# Recognition of an NADH-quinone oxidoreductase by a helical minibinder

The target was an NADH-quinone oxidoreductase sequence from *Oceanithermus*, possibly a single domain of the protein.

Target sequence: MEARMKQERLYDEDVYTVHPEDYRALCERLAAEGYDFPRAISGIDMGYGLRVTLQLTRMKDLAKVTVRTDVPYDNPVVPSVTDLWPGVEWYEREAYDMLGLRFEGHPDLRRILLEDEWALHPLLKRYDTGGYPVPGWEPKPWPDPEPWAPPPPPEPEETGEANEGGEAS

The starting binder, 81 residues long: SEEAELYPELQPLTKRQRKIRKHMIPEMKEKLEKKRKKLPKEVDEAIDLLDFVQKALDDDIDLPAITYNFVYNYASEIIRQ

Co-folded model of the target and the binder:
Amino acid sequence: MEARMKQERLYDEDVYTVHPEDYRALCERLAAEGYDFPRAISGIDMGYGLRVTLQLTRMKDLAKVTVRTDVPYDNPVVPSVTDLWPGVEWYEREAYDMLGLRFEGHPDLRRILLEDEWALHPLLKRYDTGGYPVPGWEPKPWPDPEPWAPPPPPEPEETGEANEGGEAS
Amino acid sequence: SEEAELYPELQPLTKRQRKIRKHMIPEMKEKLEKKRKKLPKEVDEAIDLLDFVQKALDDDIDLPAITYNFVYNYASEIIRQ
Repeated sequence: MEARMKQERLYDEDVYTVHPEDYRALCERLAAEGYDFPRAISGIDMGYGLRVTLQLTRMKDLAKVTVRTDVPYDNPVVPSVTDLWPGVEWYEREAYDMLGLRFEGHPDLRRILLEDEWALHPLLKRYDTGGYPVPGWEPKPWPDPEPWAPPPPPEPEETGEANEGGEAS
Repeated sequence: SEEAELYPELQPLTKRQRKIRKHMIPEMKEKLEKKRKKLPKEVDEAIDLLDFVQKALDDDIDLPAITYNFVYNYASEIIRQ
């Protein structure tokens, strides 16, 4: 489970990129650690799939954390976290309306602006600004390594030679 | 932008976001009114805050997204009581 989570420090907060199957468990852990203010949930079309970004503040000491999880276009599903933070209800609906992200367990997942019978999710890159399919659009390949993969171990410098003495240009 | 990706709450709302946020407010008020008997003071406070952000949306005042999110989070906590 930990092997499917990358943790890094960016600016003034910790950023977790986690496998979608582990997203809920990480959110439960952060809620238990006192992260109580959802600054946002947003969706991003990465070109290879959709990214859910959850941003939390622990108001007791103002610590910040960001959680990211990436899902494929053909199964754009993550668990809802409205039971942990009620305010995200509206942010999850916005992401559904605009990008087609489905949040399992959401109490009332429906569109805010667009009619429910529309299949179109207008922030997807496959559509132009008018909502028409972009001719010839193709998804990017899924990333390799995966977005949640831990960084590889450091490699020896240049060609793998292990000579003492320092190489400099 | 990289800053906008990490700190979207500090950015002004886009035009599309403003439309969405404006559409949320009547539904929130309706759900809040269902809580008035149990939490009358809290509902009054939440309605006042929603009216404040509604006016900012109507007047195209360029508030950071976090200001709206704070108000919506507060209203949602009351709705879930």

The target site combined aromatic residues (Phe37, Trp90, Tyr91), a nonpolar patch (Met98, Ile112, Leu113, Leu123) and charges of both signs. The binder initially met it with an N-terminal loop and helices 1 and 3. All structures and binding outcomes here were computer predictions, and none was measured experimentally.

Each mutant of the binder was made from, and compared with, the best design so far, called the reference.

## 1. p.Ile66Arg + p.Asn73Glu + p.Ser76Thr

Binder Ile66 lay against target Phe37, Asn73 hydrogen-bonded to the target's Pro38 backbone and Tyr91, and Ser76 bonded to target Trp90. Predicted affinity fell sharply, and no reliable pose emerged. New charges may have suited this largely uncharged surface poorly.

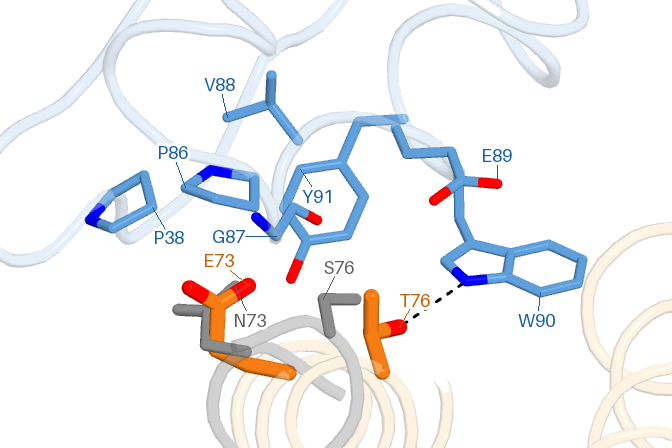
Binder p.Asn73Glu + p.Ser76Thr, with old side chains gray, new ones orange, and target residues, including Pro38, Trp90 and Tyr91, blue. Each close-up shows one of several predicted models, with close polar atoms joined by dashes; the description keeps to bonds found in a majority of the models.

## 2. p.Leu6Pro + p.Glu27Arg

Binder Leu6 touched target Leu10, Tyr11 and Gln55, while Glu27 formed salt bridges with target Arg93 and Arg110. The mutant greatly underperformed in silico and could not be placed with confidence. Repulsion between arginines was one plausible cause.

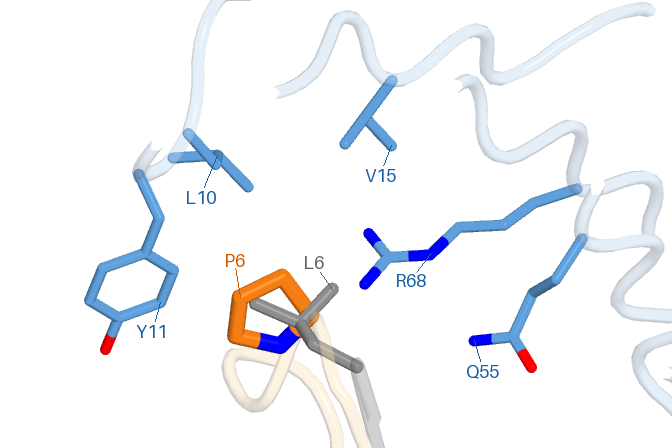
Binder p.Leu6Pro near target Leu10, Tyr11 and Gln55.

## 3. p.Phe70Tyr + p.Glu77Met

Binder Phe70 rested on target Phe37, and Glu77 on target Pro86. Predicted affinity was essentially unchanged, so the reference stayed. Tyr70 kept the aromatic contact and Met77 found no steady partner, suggesting that the glutamate had contributed little.

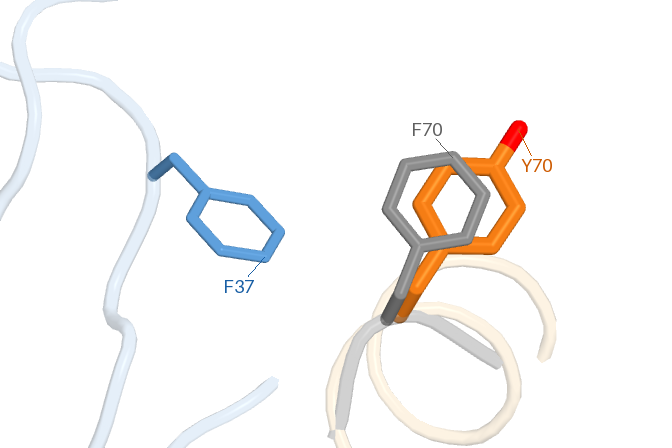
Binder p.Phe70Tyr beside target Phe37.

## 4. p.Asn69Leu + p.Asn73Leu

Both binder asparagines hydrogen-bonded to target Tyr91 and to the target backbone, at Arg39 and Pro38 respectively. The pair of mutations was predicted to diminish binding, leaving the pose uncertain. Leucine side chains cannot make such bonds, which probably mattered for at least one position.

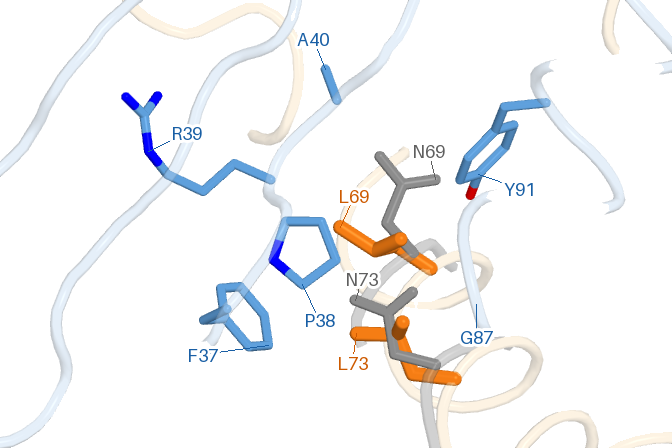
Binder p.Asn69Leu + p.Asn73Leu with target Pro38, Arg39 and Tyr91.

## 5. p.Arg21Val + p.Tyr72Leu + p.Arg80Lys

Binder Arg21 paired with target Glu94, Tyr72 grazed target Tyr91, and Arg80 engaged the target's Thr82 backbone, Pro86 and Glu89. Predicted affinity fell steeply. No dependable pose remained, but losing the arginines' polar contacts may have contributed.

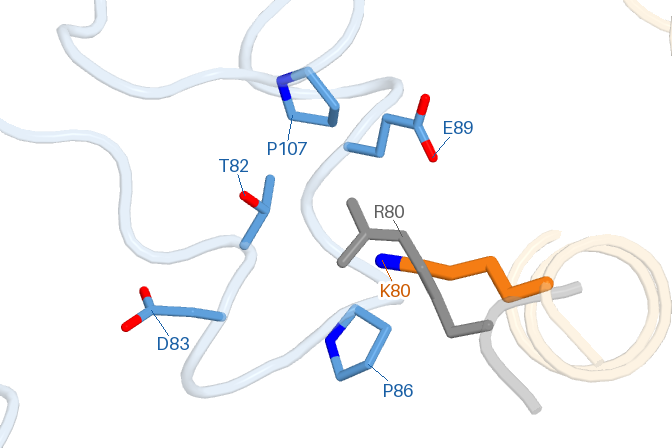
Binder p.Arg80Lys near target Thr82, Pro86 and Glu89.

## 6. p.Arg16Tyr + p.His23Ala

Binder Arg16 lay across target Met98 and Leu123, and His23 against target Leu113. Predicted affinity rose, and this mutant became the reference. Tyr16 kept the arginine's partners and added target Pro122, while Ala23 just reached target Ile112. Elsewhere, binder Glu9 gained a hydrogen bond to target Gln55, and binder Lys31 lost its salt bridge to target Glu89. An aromatic ring plausibly suited the nonpolar patch better than a charge, although neither mutation was tested alone.

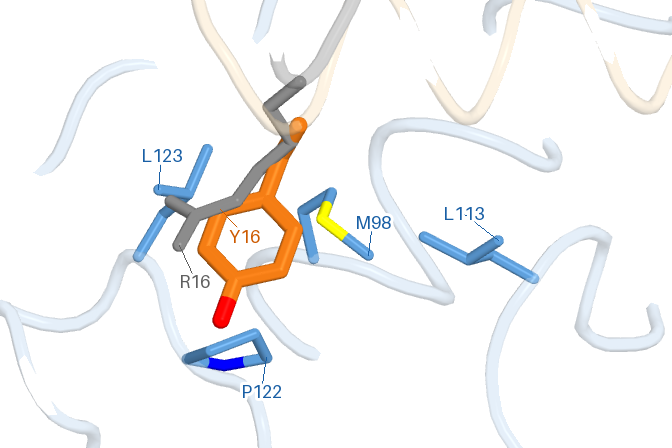
Binder p.Arg16Tyr among target Met98, Leu113, Pro122 and Leu123.

## 7. p.Glu27Leu + p.Ser76Ala + p.Glu77Thr

Binder Glu27 bridged target Arg93 and Arg110, Ser76 bonded to target Trp90, and Glu77 touched target Pro86. The mutant roughly matched the reference in silico and was not kept. Leu27 leaned on target Trp90, Ala76 met target Gly87, and Thr77 made only glancing contact. The lost bonds were perhaps offset by removing a negative charge near target Asp108, and by a salt bridge gained between binder Arg80 and target Glu89.

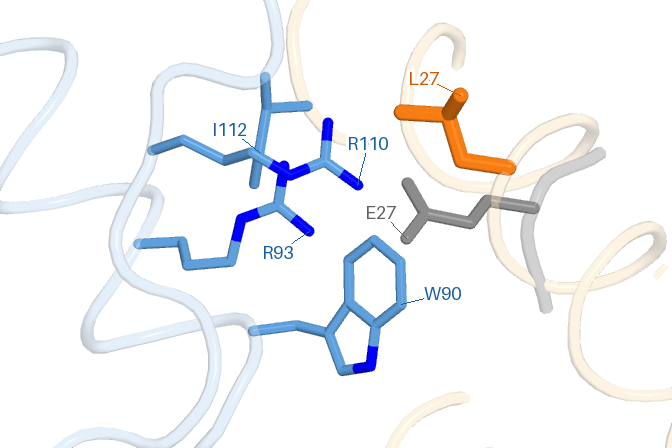
Binder p.Glu27Leu with target Trp90, Arg93 and Arg110.

## 8. p.Arg21Tyr + p.Ser76Asp

Binder Arg21 formed a salt bridge with target Glu94, and Ser76 sat against target Pro86 and Trp90. These mutations were predicted to diminish binding severely, and the pose was unresolved. Breaking the ion pair or burying a carboxylate could have been responsible.

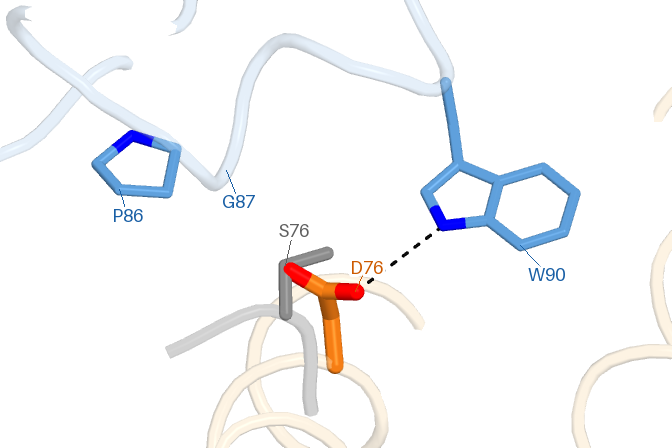
Binder p.Ser76Asp beside target Pro86, Gly87 and Trp90.

## 9. p.Leu6Pro + p.Ser76Asn

Binder Leu6 touched target Leu10 and Tyr11 and made a backbone hydrogen bond to target Gln55; Ser76 bonded to target Trp90. The mutant underperformed in silico. Asn76 kept that bond and added one to the target's Pro86 backbone, but Pro6 merely brushed target Gln55. The loop's losses may have outweighed any gain.

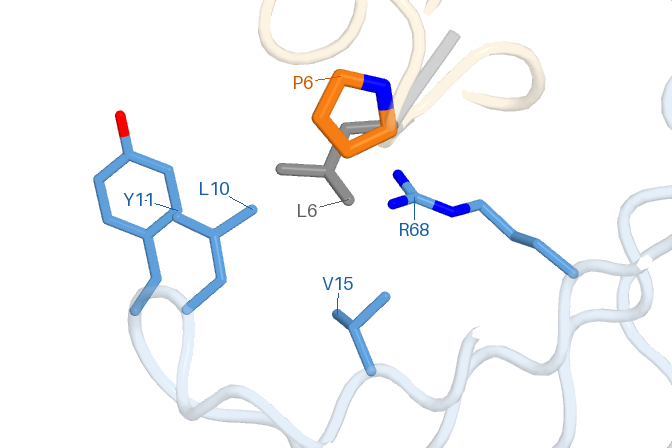
Binder p.Leu6Pro near target Leu10, Tyr11 and Val15.

## 10. p.Glu5Tyr + p.Tyr7Val + p.Met28Glu

In the reference, binder Glu5, Tyr7 and Met28 contacted target Ile44, Tyr11 and Trp90, respectively. A large fall in predicted affinity followed, with no trustworthy pose. Setting a charge against the target's tryptophan was a possible cause.

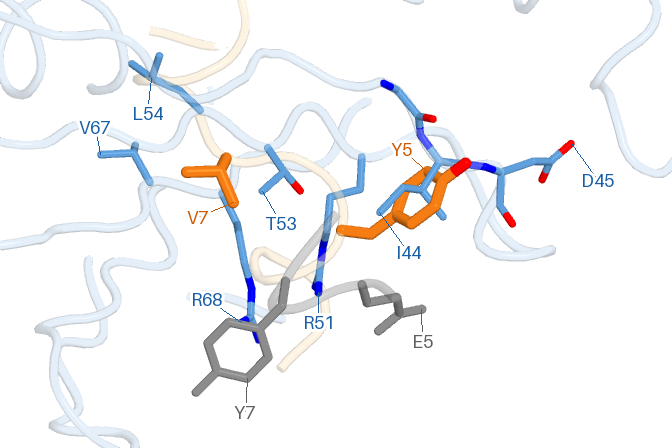
Binder p.Glu5Tyr + p.Tyr7Val, overlaid on the reference pose, near target Ile44 and Arg68.

## 11. p.Thr14Ile + p.Val53Leu + p.Tyr72Ile

Binder Thr14 and Val53 had no lasting target contact, whereas Tyr72 rested on target Tyr91. This mutant far outperformed the reference in silico and replaced it. Ile72 contacted both target Trp90 and Tyr91, while Ile14 and Leu53 stayed off the interface.

The pose shifted: binder Leu13 reached target Leu123, binder Lys31 paired with target Glu89 and Asp108, and the loop lost contacts with target Tyr11 and Gln55. The smaller isoleucine may have seated helix 3 better, though the other mutations could have helped through the binder's fold.

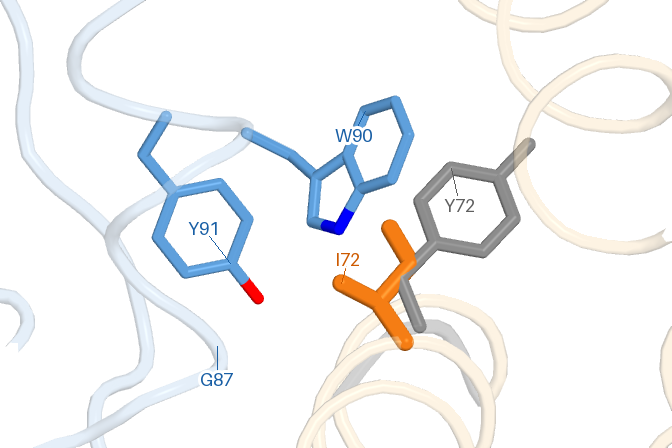
Binder p.Tyr72Ile with target Gly87, Trp90 and Tyr91.

## 12. p.Leu13Ile + p.Asn69Val + p.Ile79Leu

Binder Leu13 touched target Leu123, and Ile79 had no steady partner. Asn69 lay against target Phe37 and Arg39, bonding to the latter's backbone and to target Tyr91. The combination was predicted to boost binding and became the reference. Ile13 retained its contact, Leu79 grazed target Trp90, and Val69 kept the packing without the hydrogen bonds. Those bonds therefore seemed dispensable, although the gain could not be assigned to one mutation.

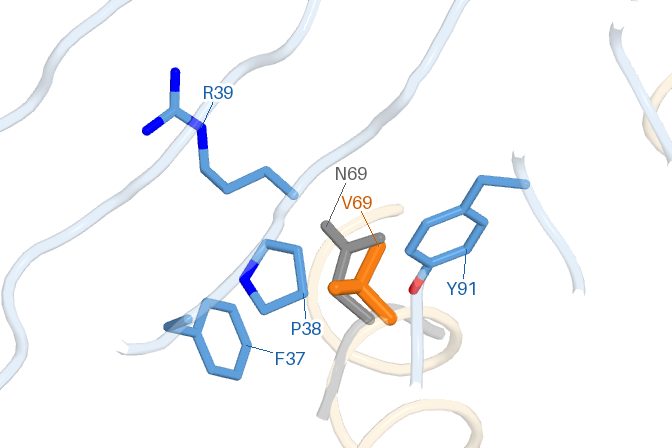
Binder p.Asn69Val beside target Phe37, Arg39 and Tyr91.

## 13. p.Lys31His + p.Ile72Val + p.Asn73Trp

Binder Lys31 engaged target Trp90 and Asp108, Ile72 touched target Trp90 and Tyr91, and Asn73 bonded to target Pro38 and Tyr91. Predicted affinity fell heavily, and the binder's position was uncertain. A bulky tryptophan probably fitted the asparagine's niche badly.

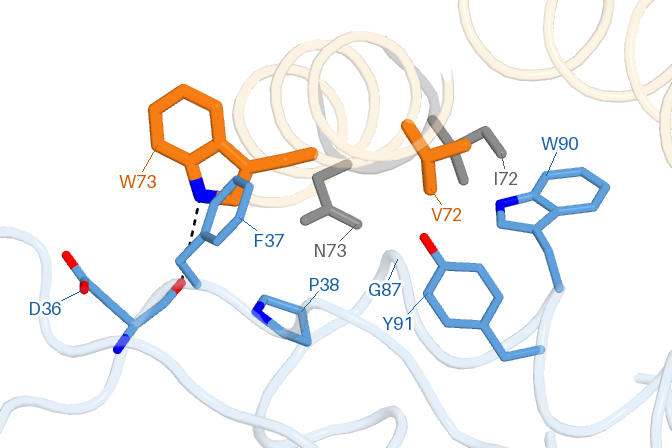
Binder p.Ile72Val + p.Asn73Trp near target Pro38, Trp90 and Tyr91.

## 14. p.Ile13Val + p.Glu27Asn + p.Arg80Lys

Binder Ile13 touched target Leu123, Glu27 paired with target Arg93 and Arg110, and Arg80 bonded to the target's Thr82 backbone. In silico, the mutant underperformed by a wide margin and lacked a reliable pose. Shorter side chains may have weakened several contacts together.

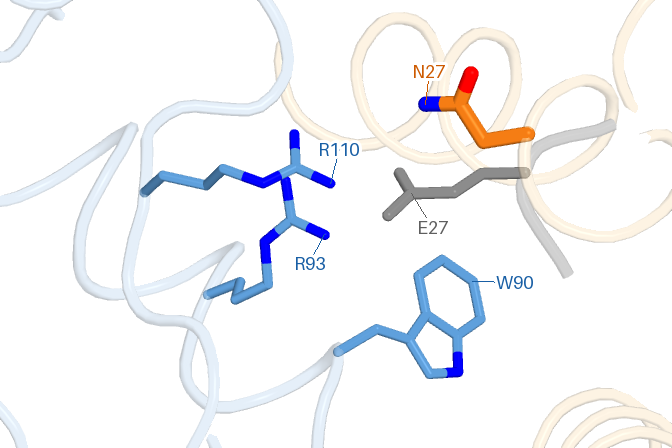
Binder p.Glu27Asn with target Trp90, Arg93 and Arg110.

## 15. p.Val69Asn + p.Asn73Phe + p.Arg80Tyr

Binder Val69 rested on target Phe37 and Arg39, while Asn73 and Arg80 hydrogen-bonded to the target backbone. The changes were predicted to diminish binding greatly. Asn69 recovered its hydrogen bonds, but Phe73 offered only packing against target Phe37, Pro38 and Gly87, as did Tyr80 against target Pro86. Binder Ser76 also lost its bond to target Trp90. Aromatic bulk apparently could not replace these polar links.

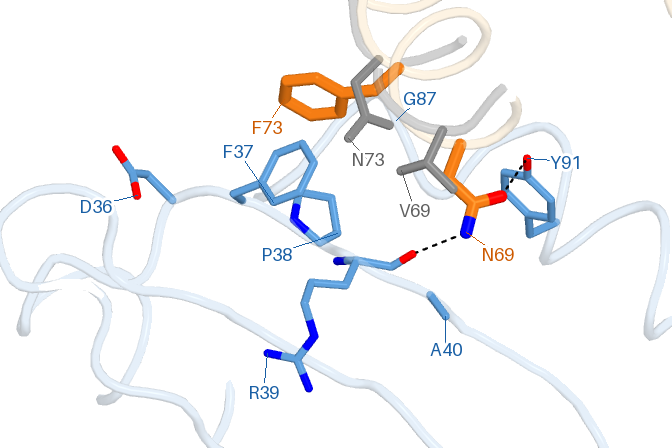
Binder p.Val69Asn + p.Asn73Phe among target Phe37, Pro38, Arg39 and Tyr91.

## 16. p.Glu3Met + p.Glu27Met + p.Asn73Thr

Binder Glu3 had no steady partner, Glu27 bridged target Arg93 and Arg110, and Asn73 bonded to target Pro38 and Tyr91. Predicted affinity fell sharply, without a dependable pose. Since mutant 7 had tolerated a nonpolar residue at 27, losing Asn73 seemed the likelier cause.

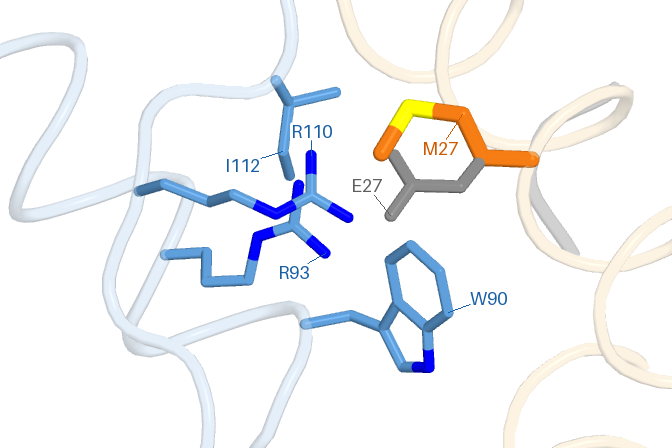
Binder p.Glu27Met, overlaid on the reference pose, beside target Trp90, Arg93 and Arg110.

## 17. p.Leu6Arg + p.Val69Gly + p.Glu77Lys

Binder Leu6 no longer contacted the target steadily, Val69 touched target Phe37 and Arg39, and Glu77 met target Pro86. This mutant underperformed in silico. Arg6 reached target Tyr11 and Asp12 but approached the like charge of target Lys64. Gly69 and Lys77 made scant contact, and binder Asn73 lost its bond to target Tyr91. Glycine may have removed packing and loosened helix 3.

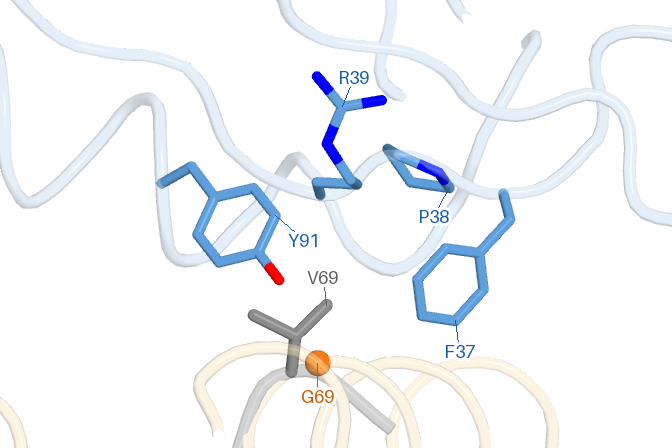
Binder p.Val69Gly near target Phe37, Arg39 and Tyr91.

## 18. p.Tyr16Asn + p.Ile66Val + p.Asn73Arg

Binder Tyr16 covered target Met98, Leu113, Pro122 and Leu123, Ile66 touched target Phe37, and Asn73 bonded to target Pro38 and Tyr91. These mutations were predicted to diminish binding drastically. The pose was unresolved, but both contacting helices plausibly lost support.

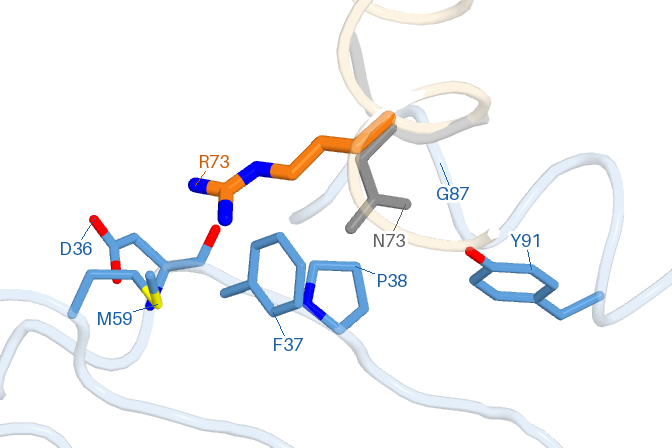
Binder p.Asn73Arg, overlaid on the reference pose, with target Phe37, Pro38 and Tyr91.

## The final design and the target's preferences

Mutant 12 was the best design and far outperformed the start in silico, with a confidently modelled interface. It carried p.Leu13Ile + p.Thr14Ile + p.Arg16Tyr + p.His23Ala + p.Val53Leu + p.Asn69Val + p.Tyr72Ile + p.Ile79Leu.

Final sequence: SEEAELYPELQPIIKYQRKIRKAMIPEMKEKLEKKRKKLPKEVDEAIDLLDFLQKALDDDIDLPAITYVFVINYASEILRQ

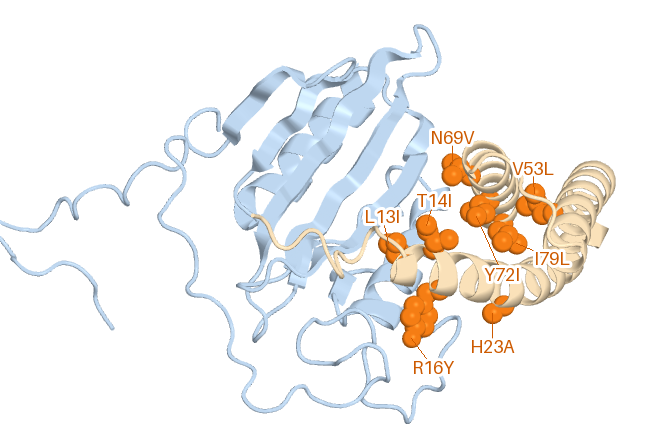
The final complex, with the target pale blue, the binder pale orange, and side chains that differ from the start as orange spheres.

Because mutations always came in groups, preferences at single positions remained inferences. On binder helix 1, the predictions favored largely nonpolar coverage of the target's Met98, Ile112, Leu113 and Leu123, supplied by aromatic Tyr16, small Ala23, and Ile13, Ile20 and Met24. Binder Met24, Glu27, Met28 and Lys31 gathered around target Trp90.

On helix 3, they favored aliphatic residues at 66 and 69 against target Phe37, and at 72 against target Trp90 and Tyr91. Alongside these, they favored hydrogen-bonding Asn73 and Arg80 and a small residue at 76. Positions 70 and 77 appeared more permissive, and the N-terminal loop lay outside the final interface.

The predictions argued against glycine at binder position 69, new charges at 28, 66 or 76, charge reversal at 27, and replacing Arg21 or Arg80. Most consistently, they disfavored replacing Asn73: every mutant that did so underperformed in silico.